Researcher: The target is the twitching motility protein PilT from Candidatus Thermoplasmatota, possibly just one domain of it.

Target sequence: MSRMINHTSPIVGGLVKVVLDTNALLAPFSRGIWLEDELQRVLGGVEIYVPSSVLEELRRLSGGMPEARAALLLASRYRTVEVSGRGDEGVLEAASRLGAVLVTNDARLRAEARRRGIRVAFLRTMSRLEVEG

Starting minibinder: MSLEEFVQELLLRASEHKFRRRRKDKEGSIYRVEVEEDGETYYIYININPDGEVRVFVVNDDKLLSVEAEFDEKEFRFVIKPEDLDELLALQ

Backbone model:
Amino acid sequence: MSRMINHTSPIVGGLVKVVLDTNALLAPFSRGIWLEDELQRVLGGVEIYVPSSVLEELRRLSGGMPEARAALLLASRYRTVEVSGRGDEGVLEAASRLGAVLVTNDARLRAEARRRGIRVAFLRTMSRLEVEG
Amino acid sequence: MSLEEFVQELLLRASEHKFRRRRKDKEGSIYRVEVEEDGETYYIYININPDGEVRVFVVNDDKLLSVEAEFDEKEFRFVIKPEDLDELLALQ
């Protein structure tokens, strides 16, 4: 039997969509967070999305930063959402369009997400997520 | 050689190398080590939580594999947990 994915989650509840910012994808390699386990713990079943702007940033960083290369490869297992905005605006665009929870630890981005009615999952500690909103 | 045996061999080689500590604090430890096999460089990220549980990423230019492991204190090495293998891409 393959893992939970082969069971295609029961129809009882839909999967929660999440959007990762750049630092969220780097965290497994820089902070040691067990990202998918933590998302499962705080949100249950999730569909993980990566904005195109984040992939572009990771590609740029990967030339000199092994963690960025690892993060880029990790991101390839997730769905991509095409965005026109750069930086924070691209991430907010993706989360708003998908109705997704935004995964970020940037205080300014968290505050802006809250103003737009976007829920945020953030690192309360070095390796543990918490959801607000 | 099976994927499990290959990953175990890489972890054995990683245990013989000097780990580059990325972080060590009250929430765990992060190590990175480089291992060469068949002309290819693998980066091995070893994440150890405070309870001693071990998650390993094995990464080369094209592929990433994740697996849970244990640290064997008697043999001073990391040993994969076969039933918890989270293969994303095969490493060959």
């Amino acid at each position: 039997m393959s893992r939970m994915i082969n069971h295609t989650s029961p129809i009882v509840g839909g999967l929660v969509k999440v959007v990762l910012d750049t630092n969220a994808l780097l965290a497994p390699f820089s902070r040691g967070i067990w990202l998918e386990d933590e998302l499962q713990r705080v949100l249950g079943g999730v569909e993980i999305y990566v904005p195109s702007s984040v992939l572009e940033e990771l590609r740029r960083l990967s030339g000199g930063m092994p963690e960025a290369r690892a993060a880029l490869l990790l991101a390839s297992r997730y769905r991509t959402v095409e965005v026109s905005g750069r930086g924070d605006e691209g991430v907010l665009e993706a989360a708003s369009r998908l109705g997704a929870v935004l995964v970020t630890n940037d205080a300014r981005l968290r505050a802006e997400a809250r103003r737009r009615g976007i829920r945020v999952a953030f690192l309360r500690t070095m390796s543990r997520l918490e959801v607000e909103g | 050689m099976s994927l499990e045996e290959f990953v175990q061999e890489l972890l054995l080689r990683a245990s013989e190398h000097k780990f580059r500590r990325r972080r060590k604090d009250k929430e765990g430890s992060i190590y990175r080590v480089e291992v060469e096999e068949d002309g290819e460089t693998y980066y091995i990220y070893i994440n150890i939580n405070p309870d001693g549980e071990v998650r390993v990423f094995v990464v080369n230019d094209d592929k990433l594999l994740s697996v849970e492991a244990e640290f064997d204190e008697k043999e001073f090495r990391f040993v994969i947990k076969p039933e918890d293998l989270d293969e994303l891409l095969a490493l060959q």

Where is the site?

Modeller: It spans target helix residues, including P28, F29, E67, A70 and L73, and loops bearing R31 to W34 and M126 to R128. The binder meets it mainly with its strands. All structures and outcomes here are computed, with no affinity measured. Each mutant is compared with the template, the best binder so far.

Researcher: What does Y43→L + V59→F + E68→F do to the starting binder?

Modeller: It is expected to reduce affinity sharply. Binder Y43 rested on target P66 and V59 on A70, while E68 had no stable partner. The mutant has no reliable pose, so crowding by phenylalanine at 59 is only a guess.

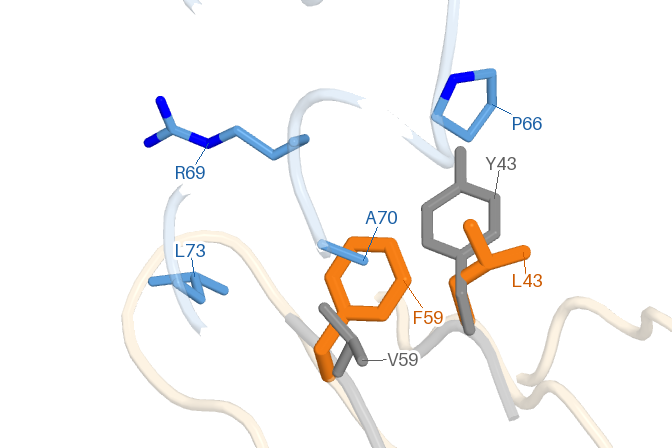
V59→F and Y43→L near target P66, R69, A70 and L73, with old side chains gray, new ones orange and target residues blue. Here and below, any dashes link polar atoms that lie close in one sampled model; the discussion ignores those that don't recur across predictions.

Researcher: And F57→L + K63→I?

Modeller: A large drop in affinity is expected. Leucine on strand 3 still meets target P28 and F29, and position 63 grazes target L73 either way. The contacts explain little, though leucine may cover that hydrophobic patch less fully than a ring.

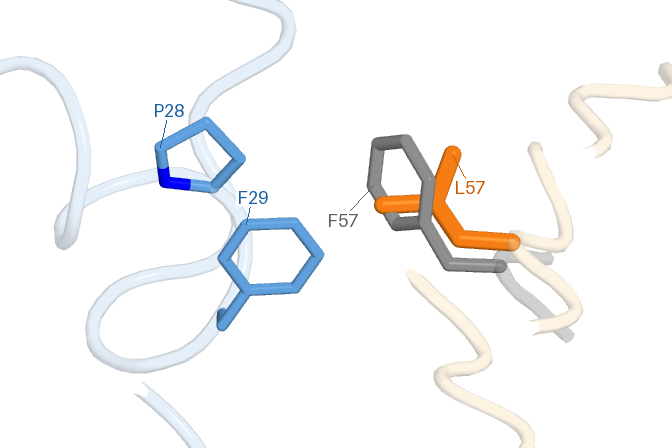
F57→L beside target P28 and F29.

Researcher: What about K24→N + I30→V + R55→K?

Modeller: This mutant is expected to enhance affinity and becomes the template. On strand 1, I30 lay against target S30 and G32; valine meets F29, S30 and R31. K55 preserves arginine's contact with target W34 and salt bridge to D37, and loop position 24 stays unengaged. Binder N47 gains hydrogen bonds to target W34 and the R31 and I33 backbone. The smaller valine may let that loop settle closer, but no mutation is isolated.

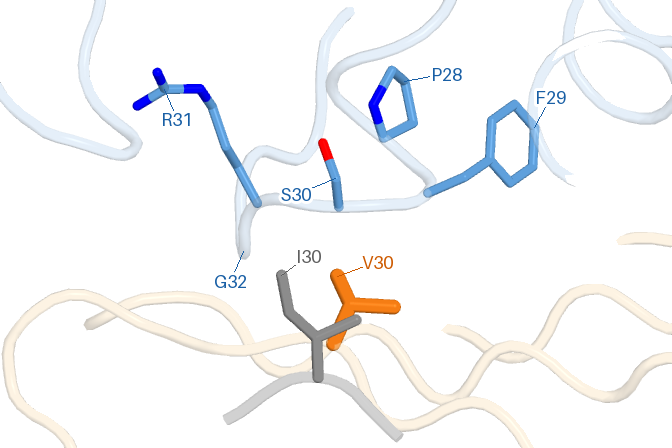
I30→V beside target P28 through G32.

Researcher: How does Y43→K + I48→H + L64→D fare?

Modeller: Expected affinity falls steeply, and no dependable pose emerges. Binder Y43 touched target P66, and I48 only brushed G32. L64, on strand 4, sat among target F29, A70, L73 and L74, where burying a charged aspartate would probably be costly.

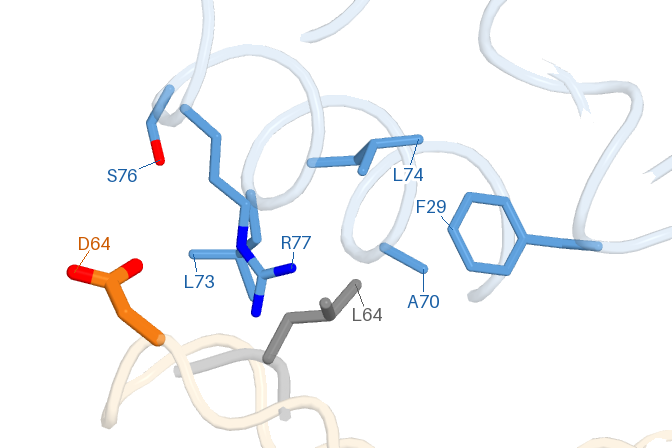
L64→D laid onto the earlier pose, near target F29, A70, L73 and L74.

Researcher: Next, E27→P + D62→E?

Modeller: The pair is expected to enhance affinity, so the template now carries it too. Loop residue E27 hydrogen-bonded to target M126 and S127, whereas proline has no steady contact; position 62 remains peripheral. Elsewhere, binder G28 gains a backbone hydrogen bond with target G32, D86 a salt bridge with R77, and L88 contact with L74. Proline may stiffen the loop helpfully, though its share is uncertain.

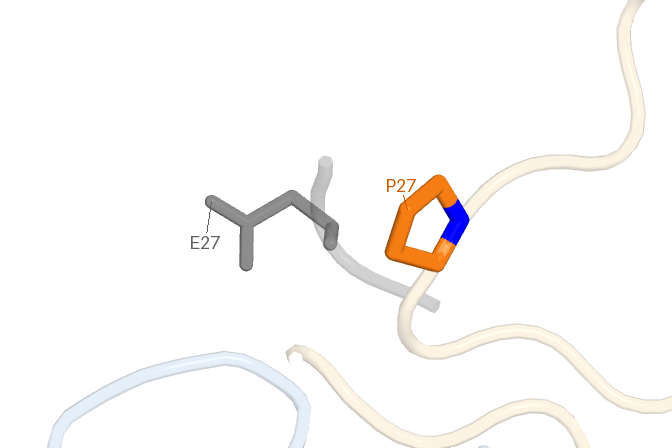
E27→P, with the old binder laid onto the new pose and no target residue close enough to draw.

Researcher: What happens with N47→R + L91→T?

Modeller: It is expected to reduce affinity greatly. On strand 2, N47 hydrogen-bonded to the target backbone at P28, R31 and I33; of these, arginine keeps only I33. A compact amide that both donates and accepts hydrogen bonds seems better suited there. The binder also loses L91's contact with target S76.

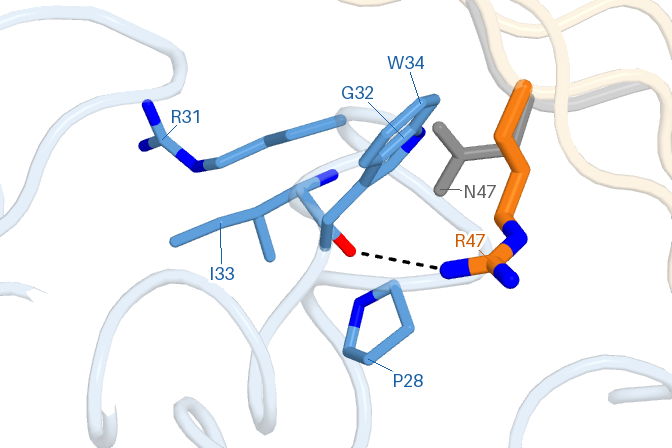
N47→R near target P28 and R31 through W34.

Researcher: And F57→Y + D61→G + F76→V?

Modeller: The expected loss of affinity is large. Tyrosine retains target P28 and F29, and G61 makes a backbone hydrogen bond to R69, which aspartate only grazed. However, binder D86 and L88 let go of target R77. Binder position 76 has no steady target contact, so shrinking it might disturb the fold instead.

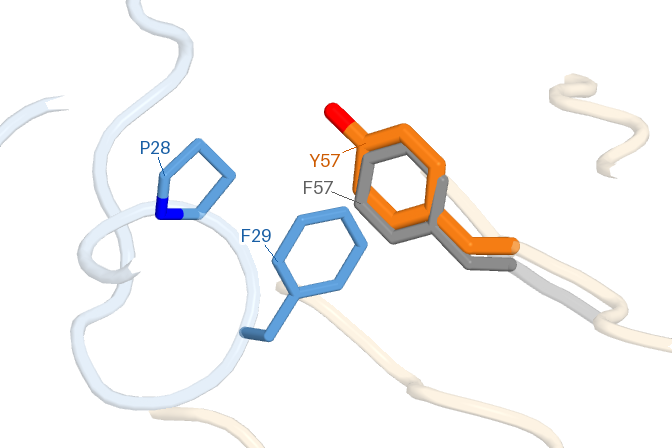
F57→Y against target P28 and F29.

Researcher: What of V59→M + A90→I?

Modeller: Affinity is expected to fall. Valine touched target A70, and methionine also reaches P66, R69 and L73, while position 90 loses its faint touch on L73. Binder Y45's hydrogen bond to target E67 and D86's salt bridge both disappear, so the extra bulk may displace its neighbours.

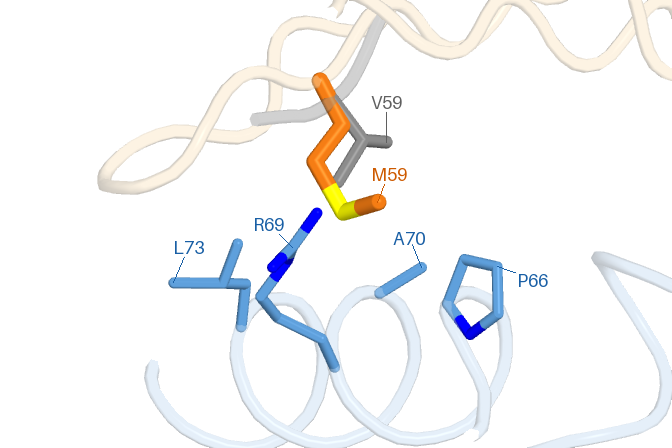
V59→M near target P66, R69, A70 and L73.

Researcher: How about R21→K + F57→Y + F78→L?

Modeller: This one is expected to reduce affinity. Binder positions 21 and 78 have no lasting target contact before or after, and Y57 stays on target P28 and F29. Binder D86 and L88 again release target R77, suggesting an indirect shift of strand 6.

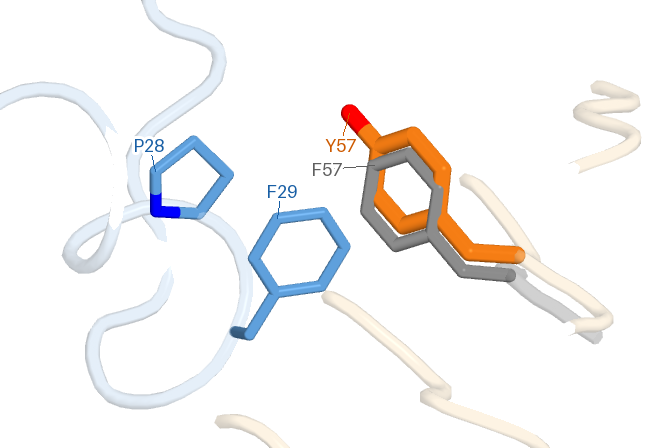
F57→Y next to target P28 and F29.

Researcher: What does D51→Y + L64→Y give?

Modeller: Much weaker affinity is expected. In a binder loop, D51's salt bridge with target R128 gives way to a hydrogen bond and packing. Y64 keeps target F29 and L73 but trades A70 for L74 and R77. Either the lost charge pairing or the bulkier ring could be responsible.

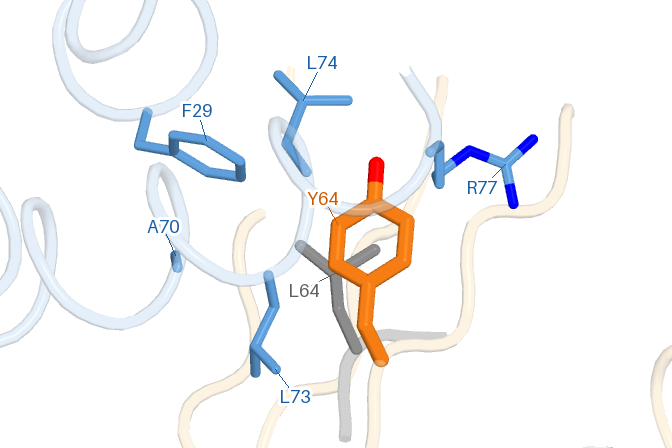
L64→Y among target F29, A70, L73, L74 and R77.

Researcher: And Y45→F + N47→P + D61→G?

Modeller: Together they are expected to cut affinity severely. On strand 2, F45 touches more of the target but lacks the hydroxyl for Y45's hydrogen bond to the E67 backbone. P47 loses all of asparagine's hydrogen bonds and may distort the strand. G61's backbone bond to target R69 apparently cannot compensate.

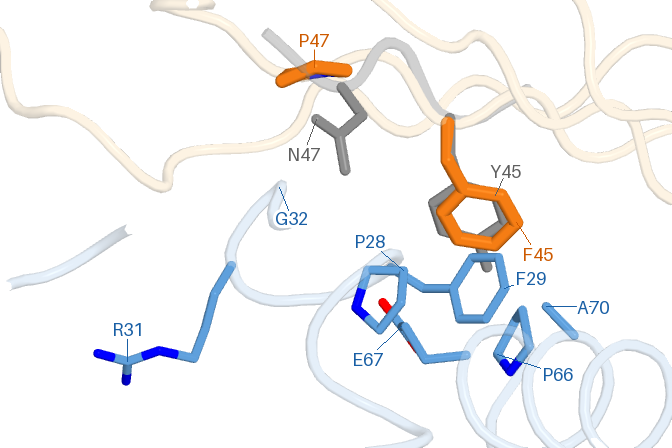
Y45→F and N47→P near target P28, F29, R31, G32 and E67.

Researcher: What does F57→L + K63→I do on the current template?

Modeller: Again, it is expected to reduce affinity markedly. Leucine now holds target F29 but loses P28, and binder Y45 leaves target E67. Position 63 still only skims target L73, so the missing ring is the likelier cause.

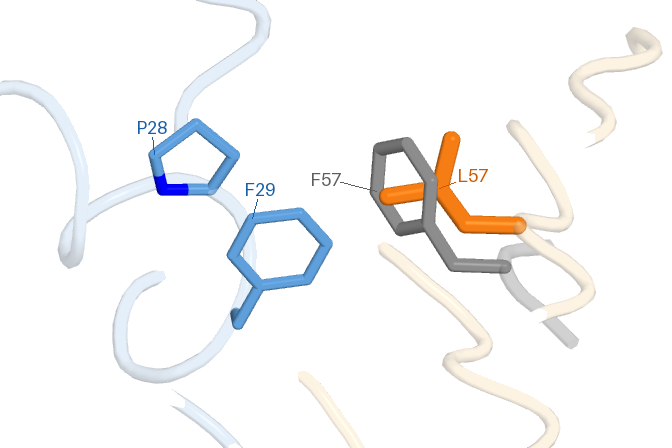
F57→L by target P28 and F29.

Researcher: How does V30→L + Y43→L + L91→Q compare?

Modeller: Lower affinity is expected. L30 swaps target R31 for G32, L43 keeps P66, and Q91 hydrogen-bonds to R77 instead of resting on S76. Binder G28 loses its backbone bonds to target G32 and S127, perhaps because the larger residue at 30 nudges strand 1 away.

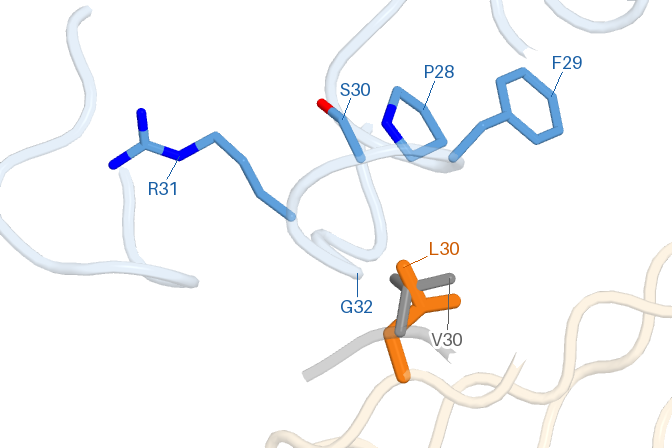
V30→L beside target P28 through G32.

Researcher: And Y45→K + N47→S + L64→F?

Modeller: Expected affinity drops substantially, and the binder cannot be placed with confidence. Y45 and L64 both lay against target F29, and N47 bonded to the adjoining loop. Altering these central contacts together probably removes too much support.

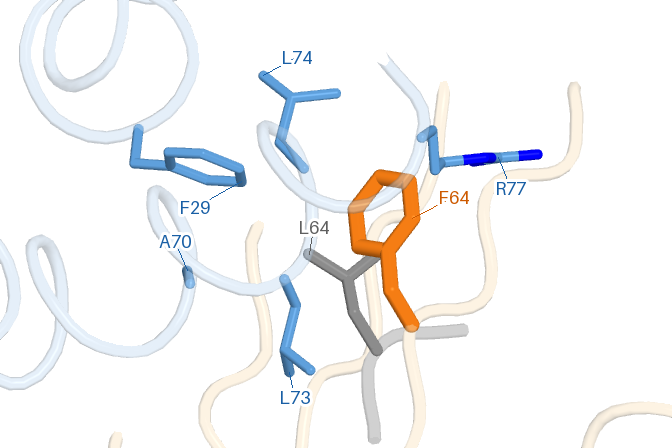
L64→F near target F29, A70, L73, L74 and R77.

Researcher: What about I48→F + F57→Y?

Modeller: The mutant is expected to reduce affinity. Binder I48 skimmed target G32, and phenylalanine adds only a glancing touch on W34. Y57 keeps target P28 and F29, so the contacts leave the decline unexplained. Its hydroxyl may suit that nonpolar patch poorly, but it never appears alone.

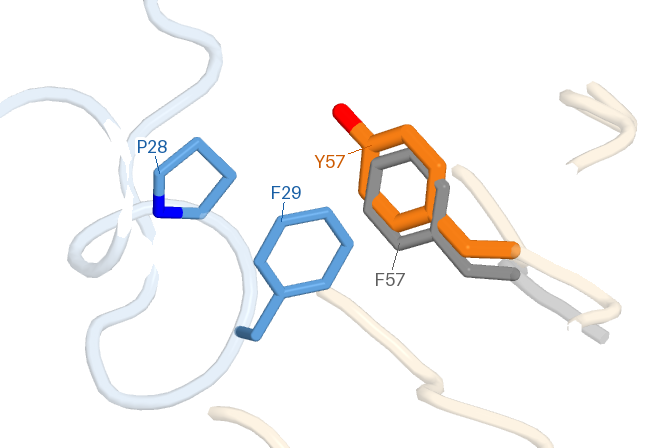
F57→Y facing target P28 and F29.

Researcher: And Y45→F + N47→S + E53→G?

Modeller: A decline in affinity is expected. F45 again gives up the hydrogen bond to target E67. The shorter S47 still bonds to target P28 and W34 but misses R31 and I33, and G53 largely abandons E53's packing on W34. A looser grip on that loop may contribute.

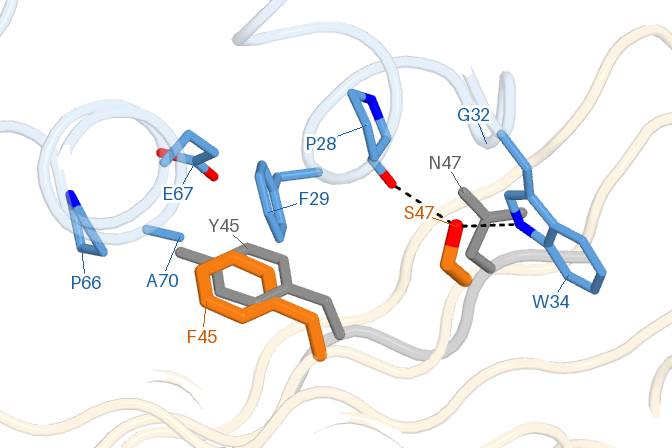
Y45→F and N47→S near target P28, F29, W34 and E67.

Researcher: Which design is best overall?

Modeller: The template carrying K24→N + E27→P + I30→V + R55→K + D62→E. It has a confidently predicted interface and is expected to enhance affinity greatly over the start.

Final sequence: MSLEEFVQELLLRASEHKFRRRRNDKPGSVYRVEVEEDGETYYIYININPDGEVKVFVVNDEKLLSVEAEFDEKEFRFVIKPEDLDELLALQ

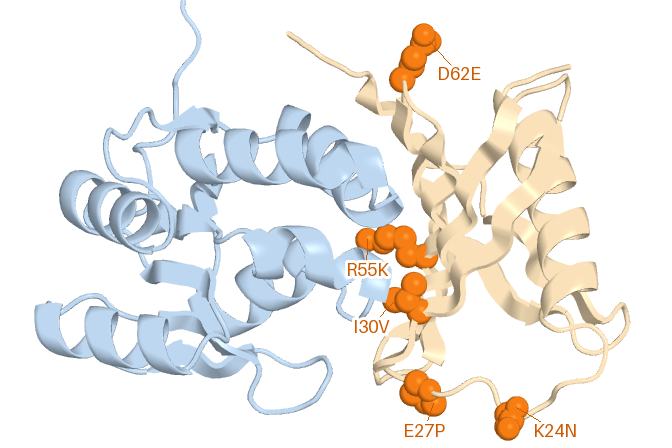
The final complex, target pale blue and binder pale orange, with side chains that differ from the start as orange spheres.

Researcher: What does this target want from a binder?

Modeller: The predictions favor hydrophobic cover over target P28, F29, A70 and L73, from binder F57, V59 and L64, with a compact V30 alongside. They favor precise hydrogen bonding, from binder N47 and the G28 backbone to the target's R31–W34 loop, and from Y45 to the E67 backbone. Binder E53 and K55 lie against target W34, while R32, D51 and D86 pair with the opposite charges of target E67, R128 and R77.

They disfavor extra bulk at binder positions 30, 59 and 64, charge at 64, and replacing Y45, N47 or F57. Since every mutant combines mutations, these preferences for individual positions remain inferences.